A nanobody against the ThiamineS protein of Methanococcales

Target, the ThiamineS protein or possibly one domain of it: MDLTIKFFAKCREDFGEGLKISIDLDEVSILKLIEILENDYNLQLKEDFENGKIIVSKDFEIVSSNDVIDKNSEIGIYPPVSGG

Starting nanobody: DVQLVESGGGLVNPGGSLRLSCAASGRIDDVIAMGWFRQAPGKEREFVVAINVRGKTADAVSLEGRFTISRDNAKNTVYLQINSLRPEDTAVYYCASMLPGSPGSYNRPAAYSYWGQGTLVTVSS

Numbering runs sequentially along each chain, without an antibody scheme. The target site spans helical residues E13 to F15 and N39 to Y41, strand residues including G18 to I21, and the loop around N42. The binder meets it mainly through CDR2 and CDR3. All structures and binding effects here are a model's plausible guesses, not measurements. Each design mutates the working design, the best so far, and is compared with it.

1. K56Y changes a CDR2 lysine lying against target Y41, and N107K a CDR3 asparagine that hydrogen-bonds to the backbone of target F15 and G18. Applied to the starting design, the pair is predicted to disfavor binding strongly. No reliable complex emerges, so neither mutation can be singled out.

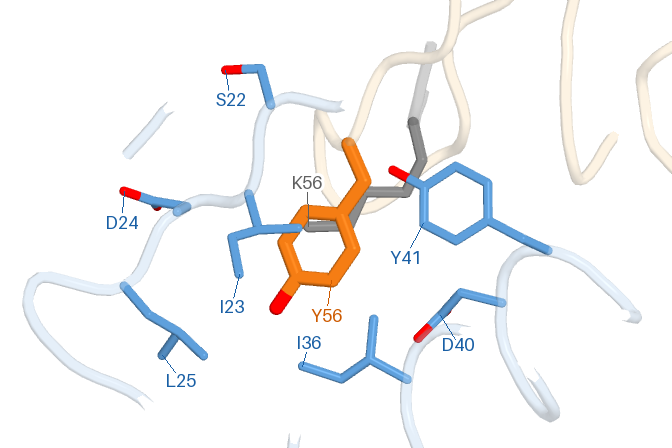
K56Y near target D40 and Y41, with the old side chain gray, the new one orange and target residues blue. In every panel, a dashed line is a polar contact in that particular model; the discussion ignores those that don't recur across predictions.

2. A58V enlarges a CDR2 alanine touching target L19 and Y41, while S105V replaces a CDR3 serine hydrogen-bonded to target F15's backbone. This form is predicted to grip the target far less tightly. Its placement is uncertain, but crowding or the loss of the hydroxyl could be responsible.

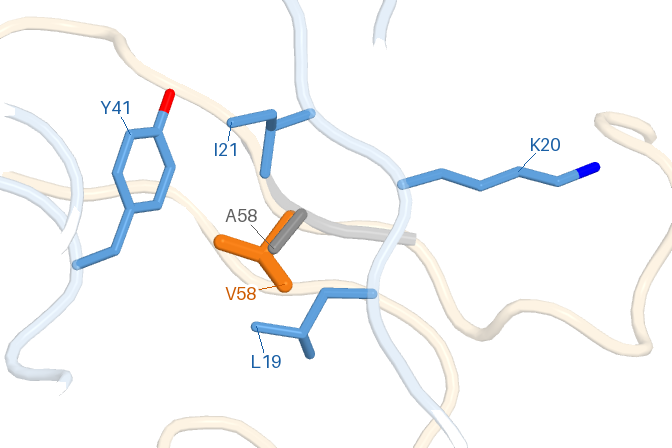
A58V with target L19, K20, I21 and Y41.

3. S102D and Y106R put charges into CDR3, where S102 makes a backbone hydrogen bond to target N42 and Y106 rests on target Y41 and N42. Together they yield a much looser predicted binder. Without a trustworthy structure, the cause stays open.

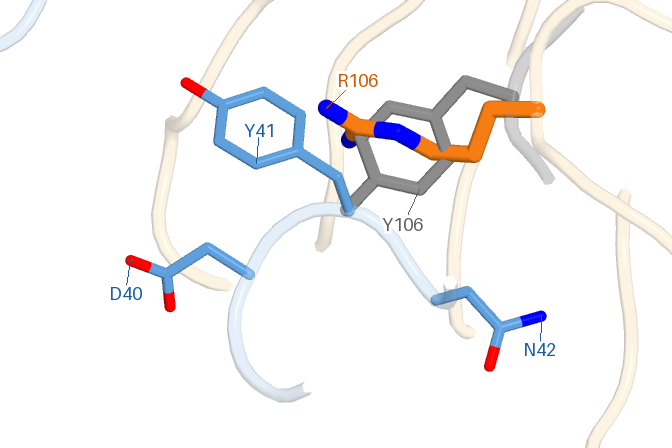
Y106R with target D40, Y41 and N42.

4. K56L, D59E, G104K and N107G alter binder residues touching target Y41, K20, N42 and F15, respectively. Once they are in the sequence, expected affinity is far lower. The model finds no convincing arrangement, leaving blame unassigned.

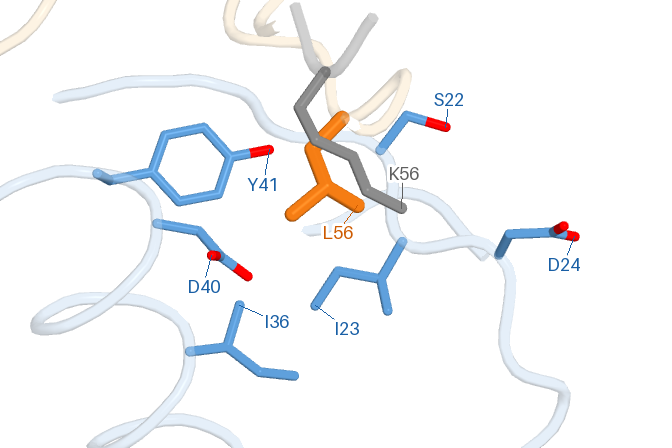
K56L near target I36, D40 and Y41.

5. M98Q changes a CDR3 methionine that only grazes target N42. The predicted outcome is a loss of affinity. Glutamine is just as peripheral, but binder S102 loses its hydrogen bond to target N42, suggesting that methionine supports the loop's shape.

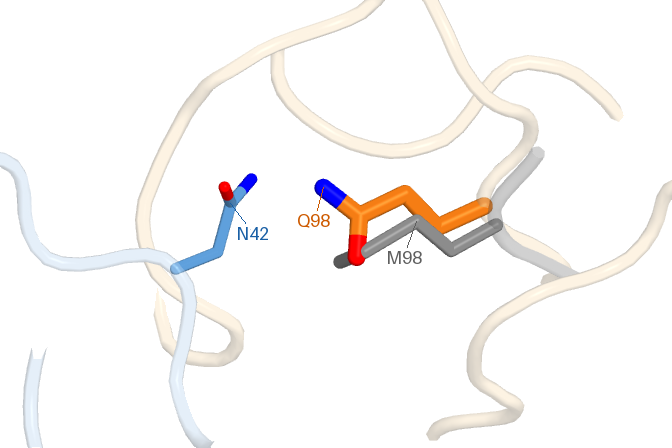
M98Q with target N42.

6. R108Q replaces a CDR3 arginine hydrogen-bonded to target E13's backbone. Predicted binding goes up, and this becomes the working design. Glutamine bonds to the backbone of target D14 instead and lies against target F15 and G16. A shorter, neutral side chain apparently fits this helix end better.

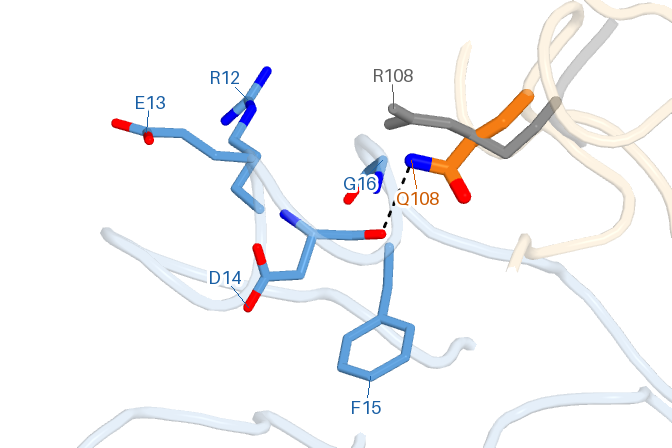
R108Q with target R12 through G16.

7. S102V changes the CDR3 serine whose backbone bonds to target N42. Applied to the working design, it is binding-neutral in the model and is not kept. That bond disappears, as does binder V61's bond to target K20, so neither seems essential.

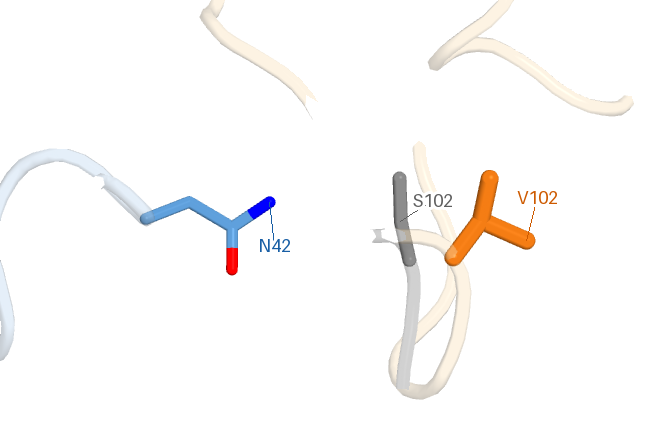
S102V with target N42.

8. T57P changes a CDR2 threonine skirting target Y41, while S102T, S105V and Y106F alter residues hydrogen-bonded to target N42, F15 and D40, respectively. This form is predicted to grip less tightly. All those bonds vanish, although P57 gains a backbone bond to target Y41 and V105 meets target F15, L19 and L43. The added contacts apparently fail to repay the losses.

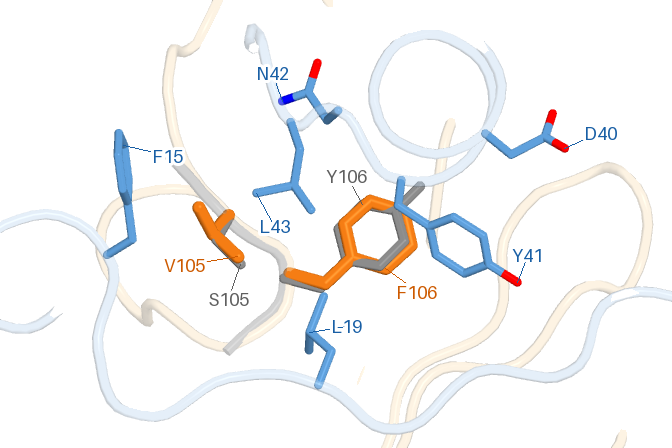
Y106F and S105V with target F15, L19 and D40 through L43.

9. N52M and Y106L replace binder residues bonded to target D40's backbone, T57F enlarges the peripheral threonine, and D59W changes a residue paired backbone to backbone with target K20. They yield a binder predicted to match the working design, which stays. The bonds to D40 go, but W59 keeps its pairing and covers target K20 and I21, while L106 reaches target L19. Hydrophobic gains may offset polar losses.

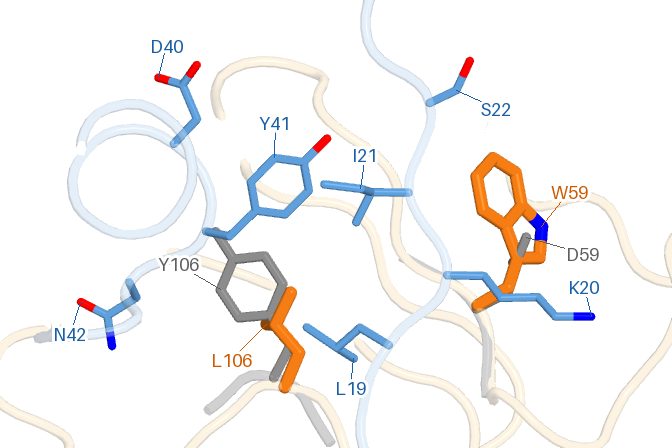
Y106L and D59W with target L19 through S22 and D40 through N42.

10. K56D reverses a charge lying against target D40 and Y41, and A58V enlarges the alanine touching target L19 and Y41. With both in place, expected affinity is much lower. D56 sits near the like charge of target D40, a plausible source of repulsion. V58 reaches target I21, but binder F47 and R54 lose contacts, hinting at a shifted fit.

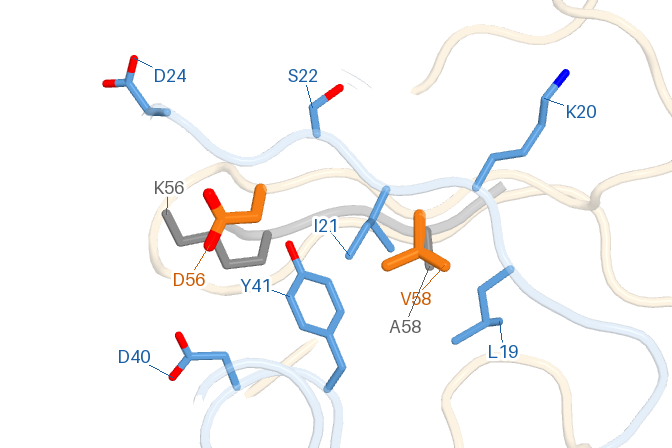
A58V and K56D with target L19, I21, D40 and Y41.

11. A58Q replaces that same alanine, D59S the residue paired with target K20, and S102L and G104T residues bonded to target N42. The prediction is a large loss of affinity, with no dependable complex. Enlarging A58 again accompanies a steep drop, suggesting limited room, though it is never tested alone.

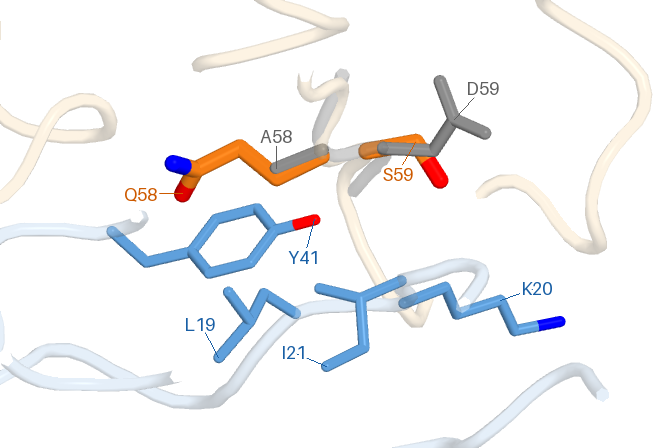
A58Q and D59S with target L19 through I21 and Y41.

12. N52Q lengthens the asparagine bonded to target D40's backbone, and S105P replaces the serine bonded to target F15's. Modelled binding goes down sharply. The structure is too uncertain to interpret, though proline could distort CDR3.

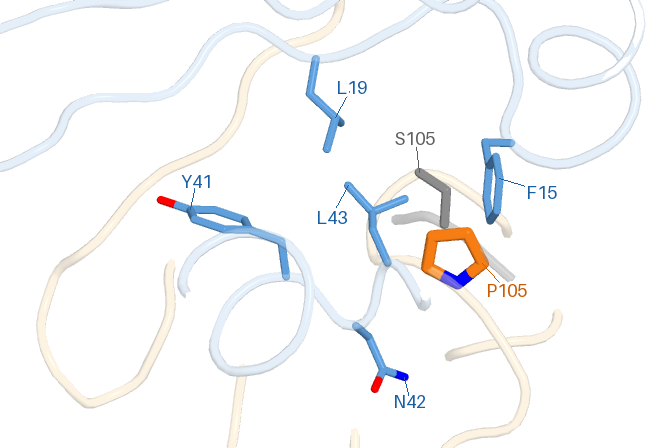
S105P with target F15, L19 and Y41 through L43.

13. T57I and P103T change binder residues at the interface's edge, near target Y41 and N42 respectively. Applied together, they are predicted to favor binding, and both enter the working design. Both positions remain marginal, so the contacts do not explain the gain.

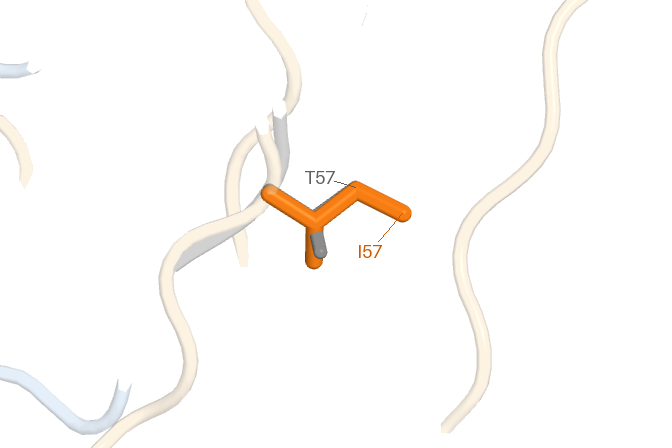
T57I, with no target residue close enough to draw.

14. T103D puts a charge on the new threonine, which just brushes target N42. This form is predicted to grip about as tightly, and T103 stays. Aspartate is equally remote, which probably explains the tolerance.

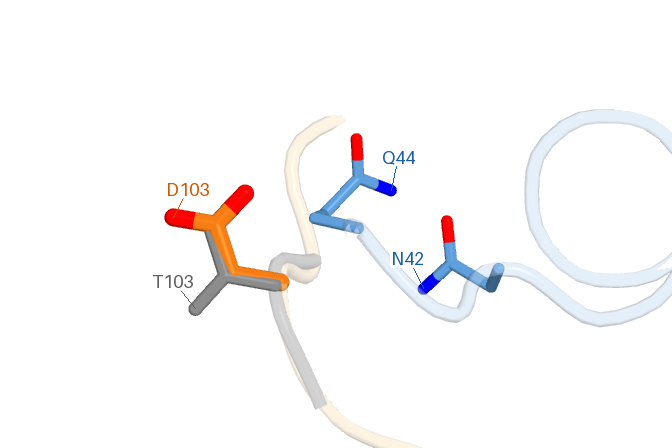
T103D with target N42 and Q44.

15. R54H replaces a CDR2 arginine that forms a salt bridge with target D40 and bonds to target N39's backbone. It comes with D59N, S102T and G104Y, at positions making backbone bonds to target K20 or N42. The set yields a looser predicted binder. Those backbone bonds survive, but H54 has no lasting contact, making the lost salt bridge the leading suspect.

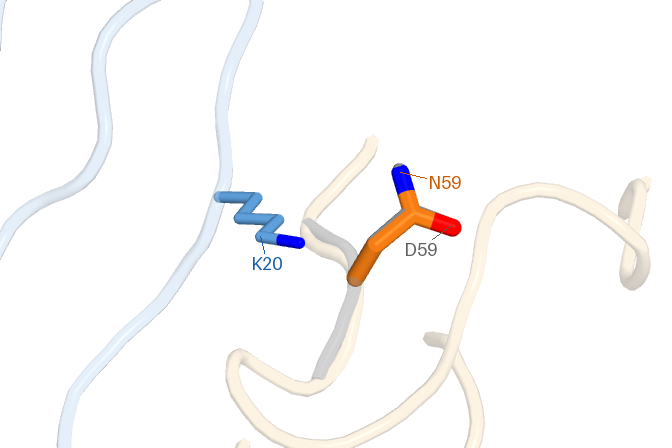
D59N with target K20.

16. A33I enlarges a CDR1 alanine that has no consistent contact with the target. Once it is in the sequence, predicted affinity is far lower. I33 reaches target Y41 and other contacts form, but binder F47, K56 and V61 lose theirs with target L19, D40 and T4, respectively. The bulk may shift the binder unfavorably with its present loops.

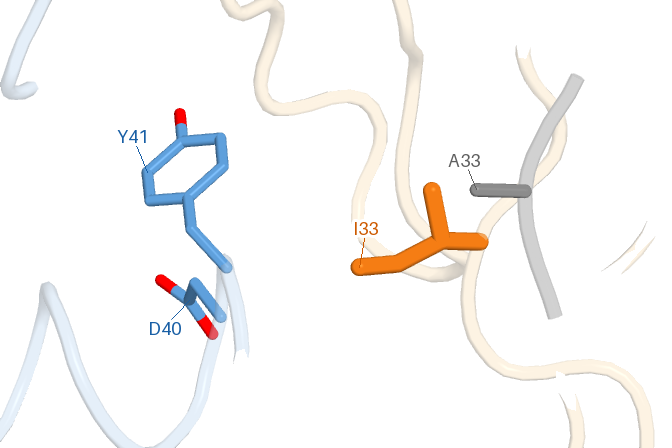
A33I with target D40 and Y41.

17. R54K swaps the arginine engaging target N39 and D40 for lysine. The predicted outcome is essentially no change, so R54 stays. Lysine preserves both interactions, suggesting that a long, positive side chain is what counts.

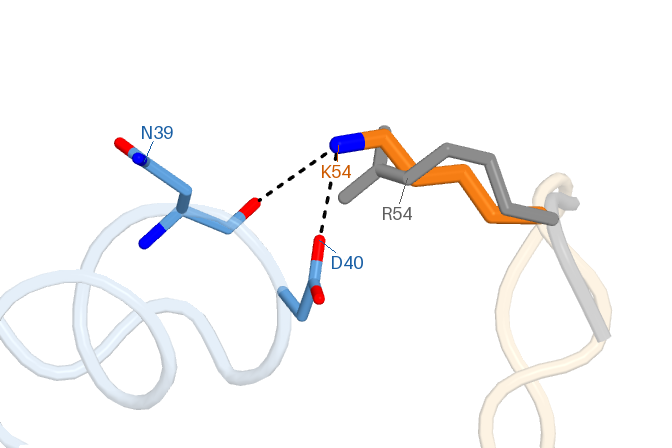
R54K with target N39 and D40.

18. A33I, at the untouching CDR1 position, joins Y106P, N107L and Q108L, which replace CDR3 residues hydrogen-bonded to the backbone of target D40, F15 and G18, and D14, respectively. Predicted binding goes up, and all are kept. Those bonds give way to nonpolar contact: P106 meets target Y41, N42 and L43, L107 spreads over target F7, F15, G16, G18 and L19, and L108 covers target F15 and G16. I33 again touches target Y41. The new CDR3 may accommodate it or simply outweigh its cost, and no single mutation can take the credit.

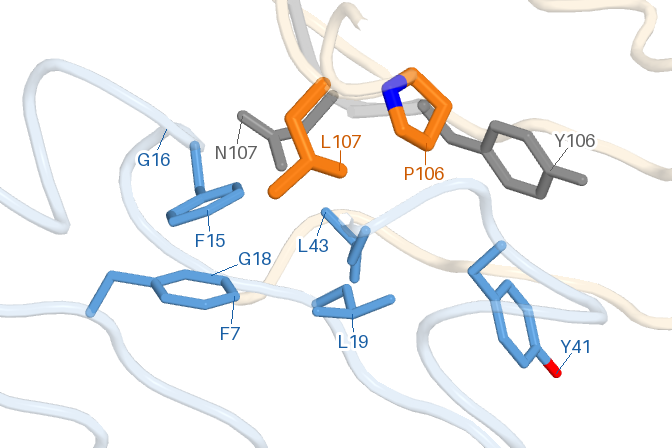
N107L and Y106P with target F7, F15, G16, G18, L19, Y41 and L43.

This last design is the best overall, with a confidently modelled interface and far better predicted binding than the start. It carries A33I, T57I, P103T, Y106P, N107L and R108L.

Final sequence: DVQLVESGGGLVNPGGSLRLSCAASGRIDDVIIMGWFRQAPGKEREFVVAINVRGKIADAVSLEGRFTISRDNAKNTVYLQINSLRPEDTAVYYCASMLPGSTGSPLLPAAYSYWGQGTLVTVSS

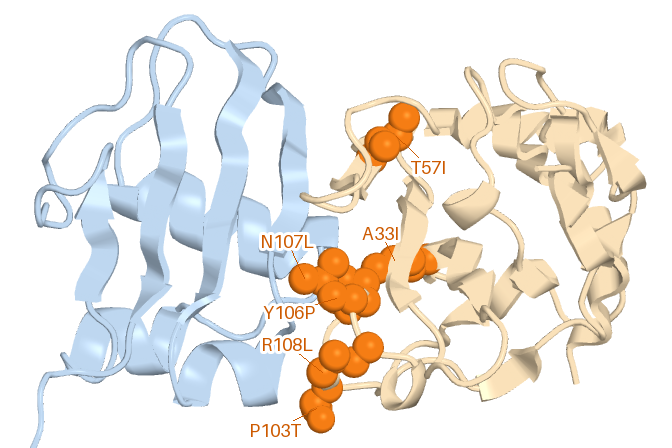
The final complex, with the target pale blue, the binder pale orange and side chains that differ from the start as orange spheres.

The predictions favor a binder that covers the hydrophobic surface around target F7, F15, L19, Y41 and L43. Proline at binder position 106 and leucines at 107 and 108 do this as a group, alongside I33. Target D40 appears to want positive neighbors, with arginine or lysine at binder 54 and lysine at 56. Binder 59 pairs with target K20 through its backbone and can do so with varied side chains.

The predictions also favor keeping M98 and, on evidence from combined mutations only, the small A58, G104 and S105. Binder positions 102 and 103 tolerate some change. Avoid negative charge beside target D40, extra bulk between target L19 and Y41, and isoleucine at binder 33 without the accompanying CDR3 changes.